Researcher: The target is an RHS repeat domain-containing protein from Acinetobacter.
Target sequence: MVKSQTYNAFGEIISETDGNGNTSSLSYNTMGKLTKKVLPTVDIRKSDGTVVQGTPTLEYGYDLSGRLLTSKDANGNINKQSYLNGRNLETGDWLVEKETHADTGEVSNLYDVYGNLIEQSNALGVKTGYSYDINGNLIQI
Starting nanobody sequence: QVQLQESGGGLVQPGGSLRLSCAASGTIHRILDTGWYRQAPGKERELVASIFSGGRIIYAESVEGRFTISRDNVKNTLYLQMNSLKPEDTAMYYCRDELDSSWGQGTQVTVSS

Predicted complex (target, then binder):
């Protein structure tokens, strides 16, 4: 639960403090999209048993349409996304073509003519298929 | 804005196990920087575990070694495997997507004999 928030001149939240006093900070680009979030300092137990303080810093990059292109963690690992033209005709969602995940590799996506996801392939070539009824509801596979 | 739905909670005996799921829908954003939080009765919400876009994982000290966070990037689903459950783990468990600053509705975990 968020106990308090502060705002910039545009009314965007630039800090959040929870009931335990932990504070996150948030930064935005000129389109109003979140570009950086610094999460509260936490104790991190390393594999050798020592405890250090860490402050996860999350960074996000966008195209000129405001679609997410990159995300970056505190260690500099980068995830990427690319898009097909168009949108899901019912929901308006953008159509993600490929995702490059720093931990698990590439995910590739295929869509039907309505923009519904019909297949995903992981970096190992394993494919997951999806089917929809006439109303666009996902049918169990 | 992402829609998050937690599931998998329930009543379990001390020492038991549960697996929580958080499915994301209603947006094309992947749950890249995300985590599980919990709120026990009369207490503030606290971090349980986080997993970030590069695969880095953080656990609260109280759950380290007992809980495992994971993410299926294909299914856009976050998981929390909870083993060796204790009465102190009793809480409403929430997932959060840090990009949207979004919370799920929560799923209740109750550890009681």
């Amino acid at each position: 639960m968020v106990k308090s928030q502060t705002y910039n001149a545009f009314g965007e939240i630039i800090s959040e403090t929870d009931g335990n006093g932990n504070t996150s900070s948030l930064s935005y680009n000129t389109m109003g999209k979140l570009t950086k979030k610094v999460l509260p300092t936490v104790d991190i137990r390393k594999s050798d048993g020592t405890v250090v303080q860490g402050t996860p810093t999350l960074e996000y990059g966008y195209d000129l349409s405001g679609r997410l292109l990159t995300s970056k963690d505190a260690n500099g690992n980068i995830n990427k996304q690319s898009y097909l033209n168009g949108r899901n005709l019912e929901t308006g969602d953008w159509l993600v073509e490929k995702e490059t995940h720093a931990d698990t590799g590439e995910v590739s996506n295929l869509y039907d003519v309505y923009g519904n996801l019909i297949e995903q392939s992981n970096a190992l070539g394993v494919k997951t298929g999806y089917s929809y009824d006439i109303n666009g509801n996902l049918i169990q596979i | 804005q992402v829609q998050l739905q937690e599931s998998g909670g329930g009543l379990v005996q001390p020492g038991g196990s549960l697996r929580l799921s958080c499915a994301a829908s209603g947006t094309i954003h992947r749950i890249l920087d995300t985590g599980w939080y919990r709120q026990a009765p009369g207490k503030e919400r606290e971090l349980v575990a986080s997993i970030f876009s590069g695969g880095r994982i953080i656990y609260a000290e109280s759950v380290e070694g007992r809980f495992t966070i994971s993410r299926d990037n294909v299914k856009n689903t976050l998981y929390l495997q909870m083993n060796s459950l204790k009465p102190e783990d009793t809480a409403m468990y929430y997932c959060r997507d840090e990009l949207d600053s979004s919370w799920g509705q929560g799923t209740q975990v109750t550890v009681s004999s």
Every structure and binding effect discussed here is computed rather than measured, and any of them could be mistaken.

Researcher: The first trial is S53K, in CDR2 of the binder. Better, worse or a tie?

Modeller: Worse, and by a wide margin, in the prediction. In the starting design, S53 packs on the target's N79 and makes a hydrogen bond to it through its backbone. With K53 the model can't settle on a trustworthy placement, so there are no new contacts to read. Lysine is long and charged, and it is probably too bulky for a spot that a small serine fills. The starting design remains the current lead.

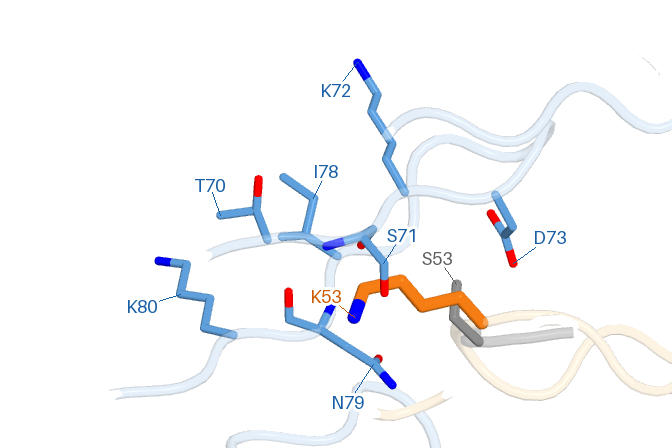
S53K, with the variant laid onto the earlier design's pose: old side chain gray, new one orange, and target residues, including D73, I78 and N79, blue. Here and below, any dashes link polar atoms that lie close in one sampled model; some don't hold up in repeat predictions, and the text doesn't count them.

Researcher: Next is R56S, also in CDR2. Is this variant expected to be preferred over the current lead for engaging the target?

Modeller: Yes, it is predicted to bind better. R56 lies against the target's I44, a greasy neighbor that offers its charge no partner. S56 instead hydrogen-bonds to the target's D73 and N75. A small polar side chain likely suits that polar patch better. S56 is carried forward in the new current lead.

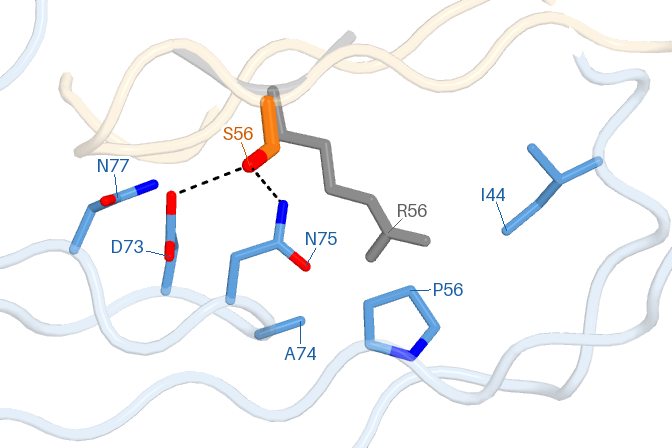
R56S, shown with target residues I44, D73, N75 and N77.

Researcher: Two positions earlier in the same loop, take G54R. Which way does the predicted affinity move?

Modeller: Downward, and steeply. G54 has no side chain, and its contact is a backbone hydrogen bond to the target's D73. R54 gives no pose the model trusts. Arginine's charge is opposite to that of D73, so charge alone wouldn't suggest a loss; its bulk is the likelier problem. G54 stays.

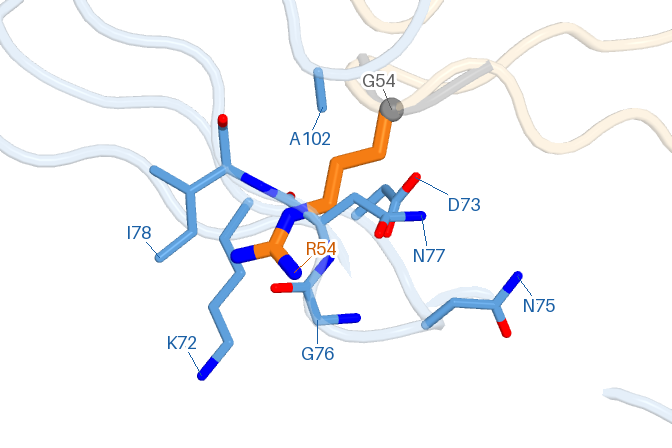
G54R, with the variant laid onto the earlier design's pose, near target residues D73, N75 and N77.

Researcher: Back to position 53, with a smaller change: S53T. Does it raise predicted binding?

Modeller: It does. In the current lead, S53 hydrogen-bonds to the backbone of the target's D73, and its own backbone bonds to N79. T53 shows neither bond, but it packs on the target's S71, D73, I78 and N79. Nearby, the binder's F52 loses its packing on D73. The likely gain is threonine's extra methyl group, which adds contact surface without lysine's length or charge. T53 joins S56 in the current lead.

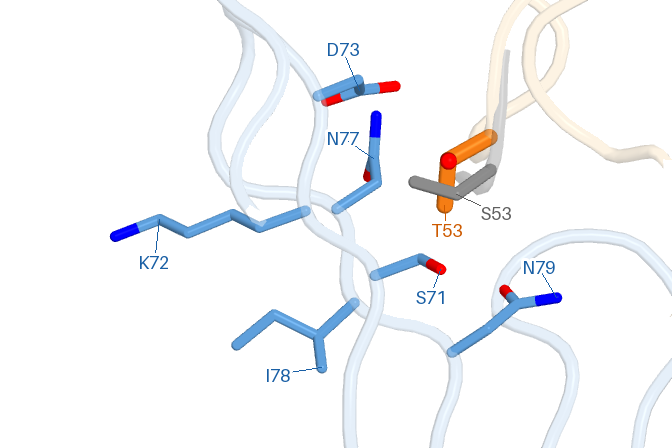
S53T, shown with target residues S71, D73, I78 and N79.

Researcher: Moving to CDR1, the mutation is H29N. How would you tag it?

Modeller: Worse, by prediction. H29 packs on the target's L68 and hydrogen-bonds to Q81. N29 keeps the bond to Q81 and packs on Q81 and E99, but it loses L68. Elsewhere, the binder's V74 gains packing on the target's Q120, which doesn't make up the difference. Asparagine is smaller and has no ring, so it probably covers L68 poorly in this pose. H29 stays.

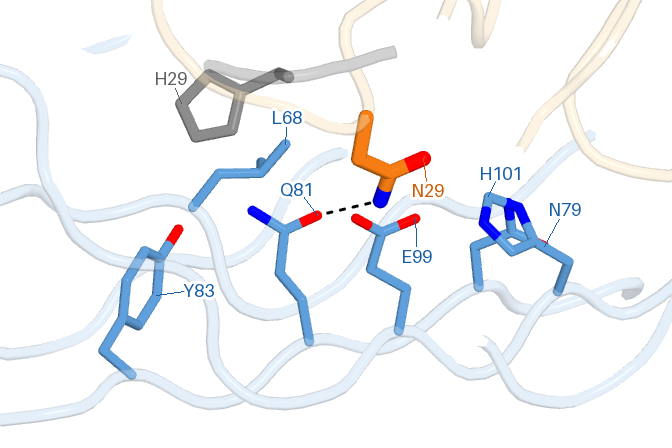
H29N, shown with target residues L68, Q81 and E99.

Researcher: Y59E is at the end of CDR2. Would the model prefer it to the current lead?

Modeller: No; neither is predicted to bind better. Y59 makes only slight contact with the target's R45, and E59 makes similarly slight contact with R45 and D43. The binder's I58 gains packing on the target's P56, while its E61 now sits near D43, which has the same charge. Glutamate should like R45 and dislike D43, so the two effects may cancel. Y59 stays.

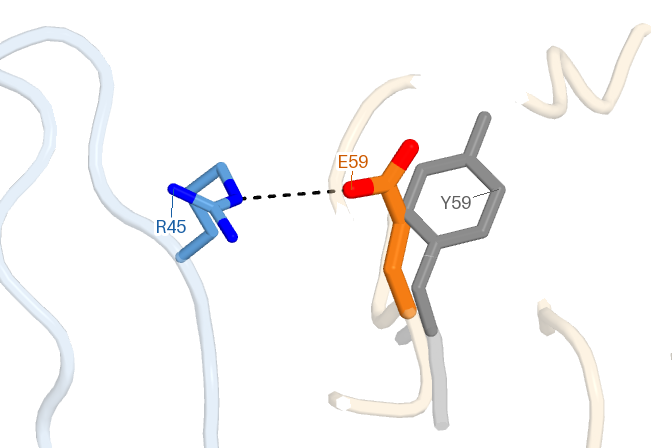
Y59E, shown with target residue R45.

Researcher: T34M is in CDR1. In which direction does predicted affinity go?

Modeller: Downward, by a lot. Neither T34 nor M34 has a steady contact with the target, so any effect must be indirect. The binder's H29 loses its hydrogen bond to Q81, and its E98 loses packing on the target's L39 and L58, while I58 gains P56. The larger methionine may disturb the neighboring loops, though these contacts explain the size of the drop only in part. T34 stays.

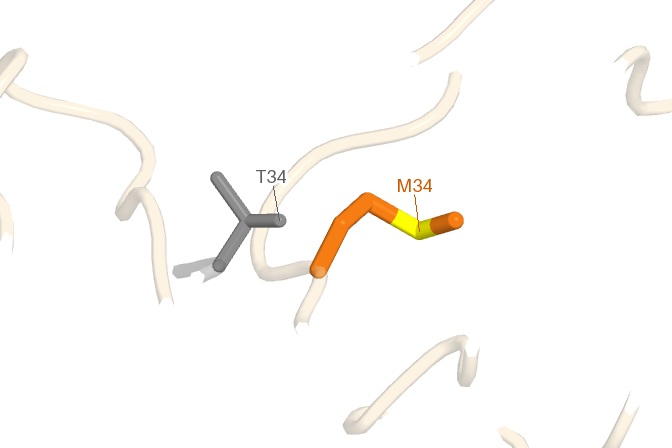
T34M, with no target residue close enough to be drawn.

Researcher: Now CDR3, with R96W. Does that raise predicted binding?

Modeller: It doesn't; it lowers it a great deal. R96 forms a salt bridge with the target's E16, although it also sits near K37, which has the same charge. W96 finds no steady contact on the target. The binder also loses L32's packing on N79 and S101's hydrogen bond to K37. Tryptophan is large but uncharged, so it can't replace the salt bridge, which may be part of the cost. R96 stays.

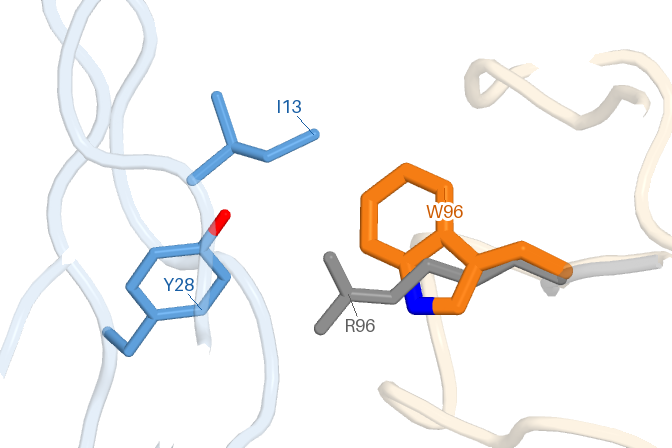
R96W, with the old binder laid onto the new pose, near target residues I13 and Y28.

Researcher: I57T returns to CDR2. Better, worse or a tie?

Modeller: Much worse, in the prediction. Yet I57 and T57 both keep the same backbone-to-backbone hydrogen bond with the target's R45. The one listed loss is remote: the binder's N73 gives up its hydrogen bond to H101. That seems too little for so large a drop, so the contacts leave this result mostly unexplained. I57 stays.

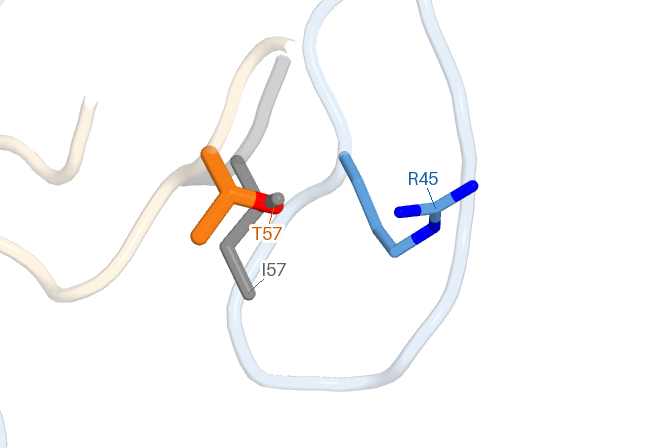
I57T, shown with target residue R45.

Researcher: Consider F52M, in the same loop. Is it predicted to be preferred over the current lead?

Modeller: No, the current lead is predicted to bind much better. F52 packs on the target's L39, P56 and L58, and M52 keeps only L58. The binder's E98 also loses its packing on L39. Methionine is greasy too, but it lacks the broad aromatic ring, which probably matters for covering this patch. F52 stays.

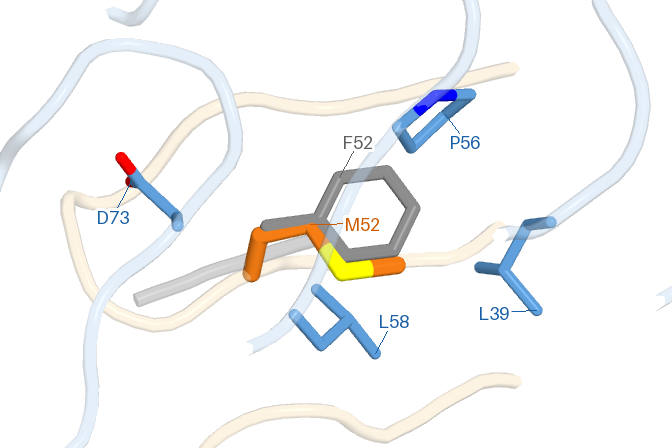
F52M, shown with target residues L39, P56 and L58.

Researcher: E98D, in CDR3, keeps the charge and shortens the side chain. Where does predicted affinity go?

Modeller: Downward, and far. E98 forms a salt bridge with the target's K37, adds a backbone hydrogen bond to it, and packs on L39 and L58. For D98 the model offers no placement worth trusting. Since the charge is unchanged, the shorter reach is the likeliest culprit. E98 stays.

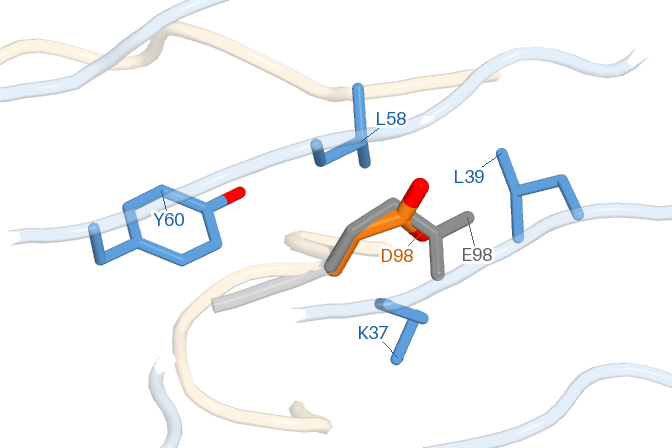
E98D, with the variant laid onto the earlier design's pose, near target residues K37, L39 and L58.

Researcher: Here four mutations come together: I28R and H29L in CDR1, I57T and I58K in CDR2. Do they raise predicted binding?

Modeller: They don't; they lower it sharply, and none of the four new side chains gets a reliable placement. In the current lead, I28 packs on the target's D93, W94 and V96, H29 on L68, and I58 on V42 and I44. H29 also bonds to Q81, and I57's backbone to R45. Lysine's charge looks ill suited to greasy V42 and I44, but that is only one suspect. I57T is already predicted to be harmful alone, and the blame can't be divided further. All four are dropped.

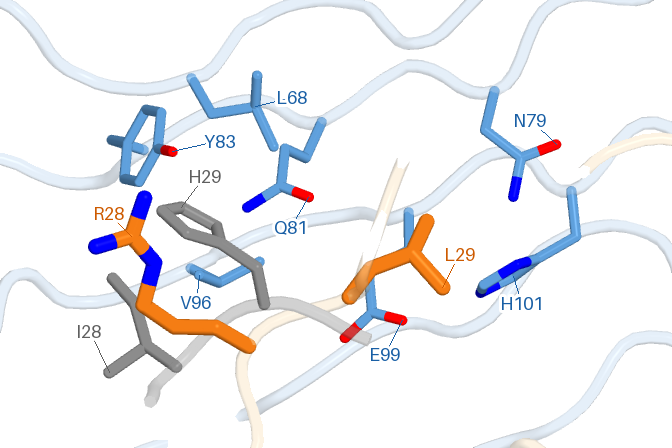
I28R and H29L, with the variant laid onto the earlier design's pose, near target residues L68, Q81 and W94's neighbor V96.

Researcher: Another set of four: I28R, H29N, I58L and Y59E. What tag does it get?

Modeller: Better, by prediction, with a shifted pose. R28 now forms a salt bridge with the target's E90, bonds through its side chain to the backbone of G136 and through its own backbone to D93, and packs on G136. N29 leaves L68 and Q81, packs on D93 and bonds to the backbone of W94. The binder's L58 packs on I44 and P56, and E59 gains a backbone-to-backbone bond with R45.

There are trades elsewhere. The binder's D33 swaps packing on the target's L58 for Y60, and E44 gains M1 but nears like-charged D18. R30 loses H101 and L32 loses N79. Arginine's positive charge suits E90, a plausible contributor, but the set doesn't isolate any one mutation. H29N alone was predicted worse and Y59E alone neutral, both in the earlier pose. All four join T53 and S56 in the current lead.

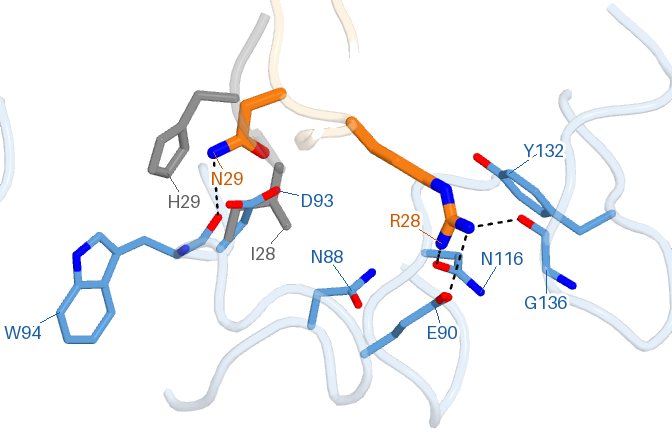
I28R and H29N, with the old binder laid onto the new pose, near target residues E90, D93, W94 and G136.

Researcher: On that lead, try R28Q, F52L, S56R and E98R together. Would the model prefer the result?

Modeller: No, the current lead is predicted to bind much better, and the new pose is a different one. Q28 only grazes the target's Y28, G32, K33 and L34, losing E90, D93 and G136. L52 trades L58, D73 and A74 for L117 and Y130. R56 gives up N75 and N77, taking over the salt bridge with E90 and touching N116, Y132 and G136. R98 pairs with E99 instead of K37. Arginine at 98 would share K37's charge, which may help break the old arrangement, but the mutations can't be separated. None is kept.

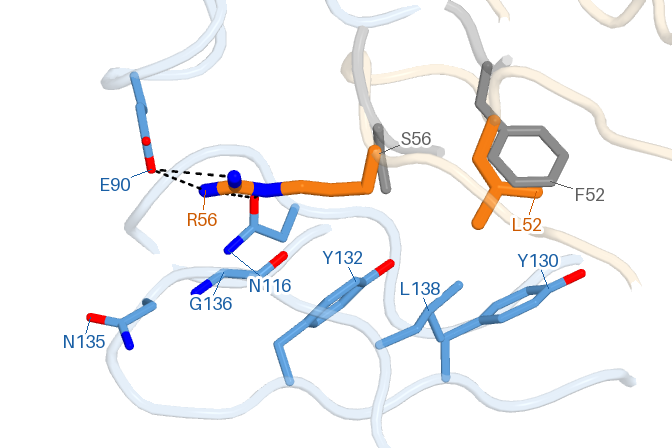
S56R and F52L, with the old binder laid onto the new pose, near target residues E90, N116, Y130 and G136.

Researcher: I57Q revisits position 57 on the current lead. Which way does predicted affinity move?

Modeller: Nowhere; it stays about level. I57 and Q57 both make a backbone hydrogen bond to the target's N75, and the only listed loss is N29's packing on D93. The side chain's polarity seems to matter little in this pose. That doesn't explain why I57T did so badly in the earlier one. I57 stays.

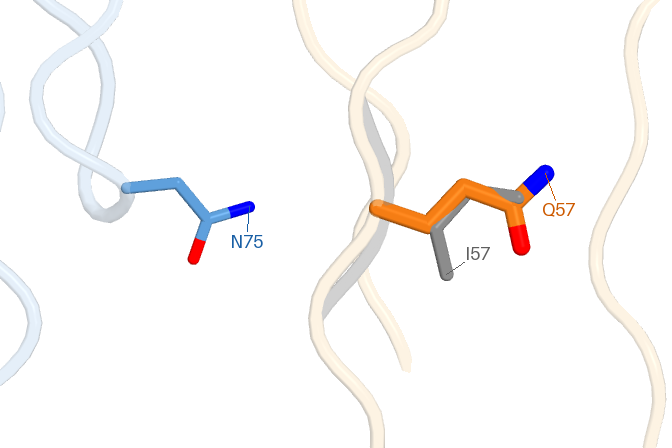
I57Q, shown with target residue N75.

Researcher: And I31L, in CDR1: does it raise predicted binding?

Modeller: It doesn't; binding is expected to be flat. Neither I31 nor L31 has a steady contact with the target, and the two side chains are alike in size and greasiness, so a small effect is unsurprising. I31 stays.

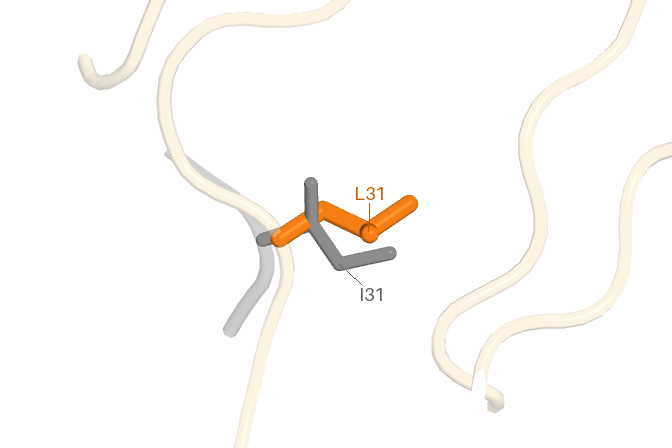
I31L, with no target residue close enough to be drawn.

Researcher: Which design stands as the overall best?

Modeller: The one carrying I28R, H29N, S53T, R56S, I58L and Y59E. It is predicted to bind far better than the starting design, and its modelled interface is confident.
Final nanobody sequence: QVQLQESGGGLVQPGGSLRLSCAASGTRNRILDTGWYRQAPGKERELVASIFTGGSILEAESVEGRFTISRDNVKNTLYLQMNSLKPEDTAMYYCRDELDSSWGQGTQVTVSS

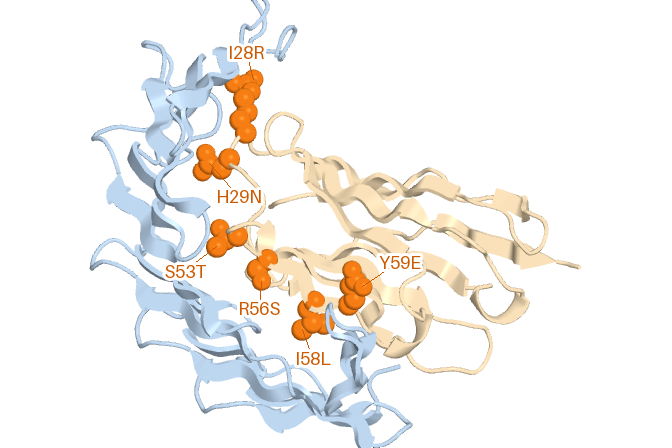
The whole final complex, target pale blue and binder pale orange, with the side chains that differ from the start as orange spheres.

Researcher: So what does this target want from a binder?

Modeller: The predictions favor a greasy center with matched charges around it. At 52, keep phenylalanine, which packs on the target's L58, D73 and A74 in the final pose; methionine looks much poorer. L99 packs on L34 and Y60, though it was never varied. At 98, a full-length glutamate suits K37, and even aspartate appears too short.

Along CDR2, the predictions favor small side chains: threonine at 53, glycine at 54, and serine at 56, where it bonds to N75 and N77. Avoid lysine at 53 and arginine at 54. At 58, a greasy residue fits I44 and P56, though leucine was tested only in company.

In CDR1, arginine at 28 pairs well with E90 and asparagine at 29 sits by D93 and W94, but their gain came as part of a set. Keep threonine at 34, and keep arginine at 96 rather than tryptophan. Positions 31 and 59 look tolerant. Position 57 accepts glutamine in the final pose, but threonine is a risk there, for reasons the contacts don't reveal.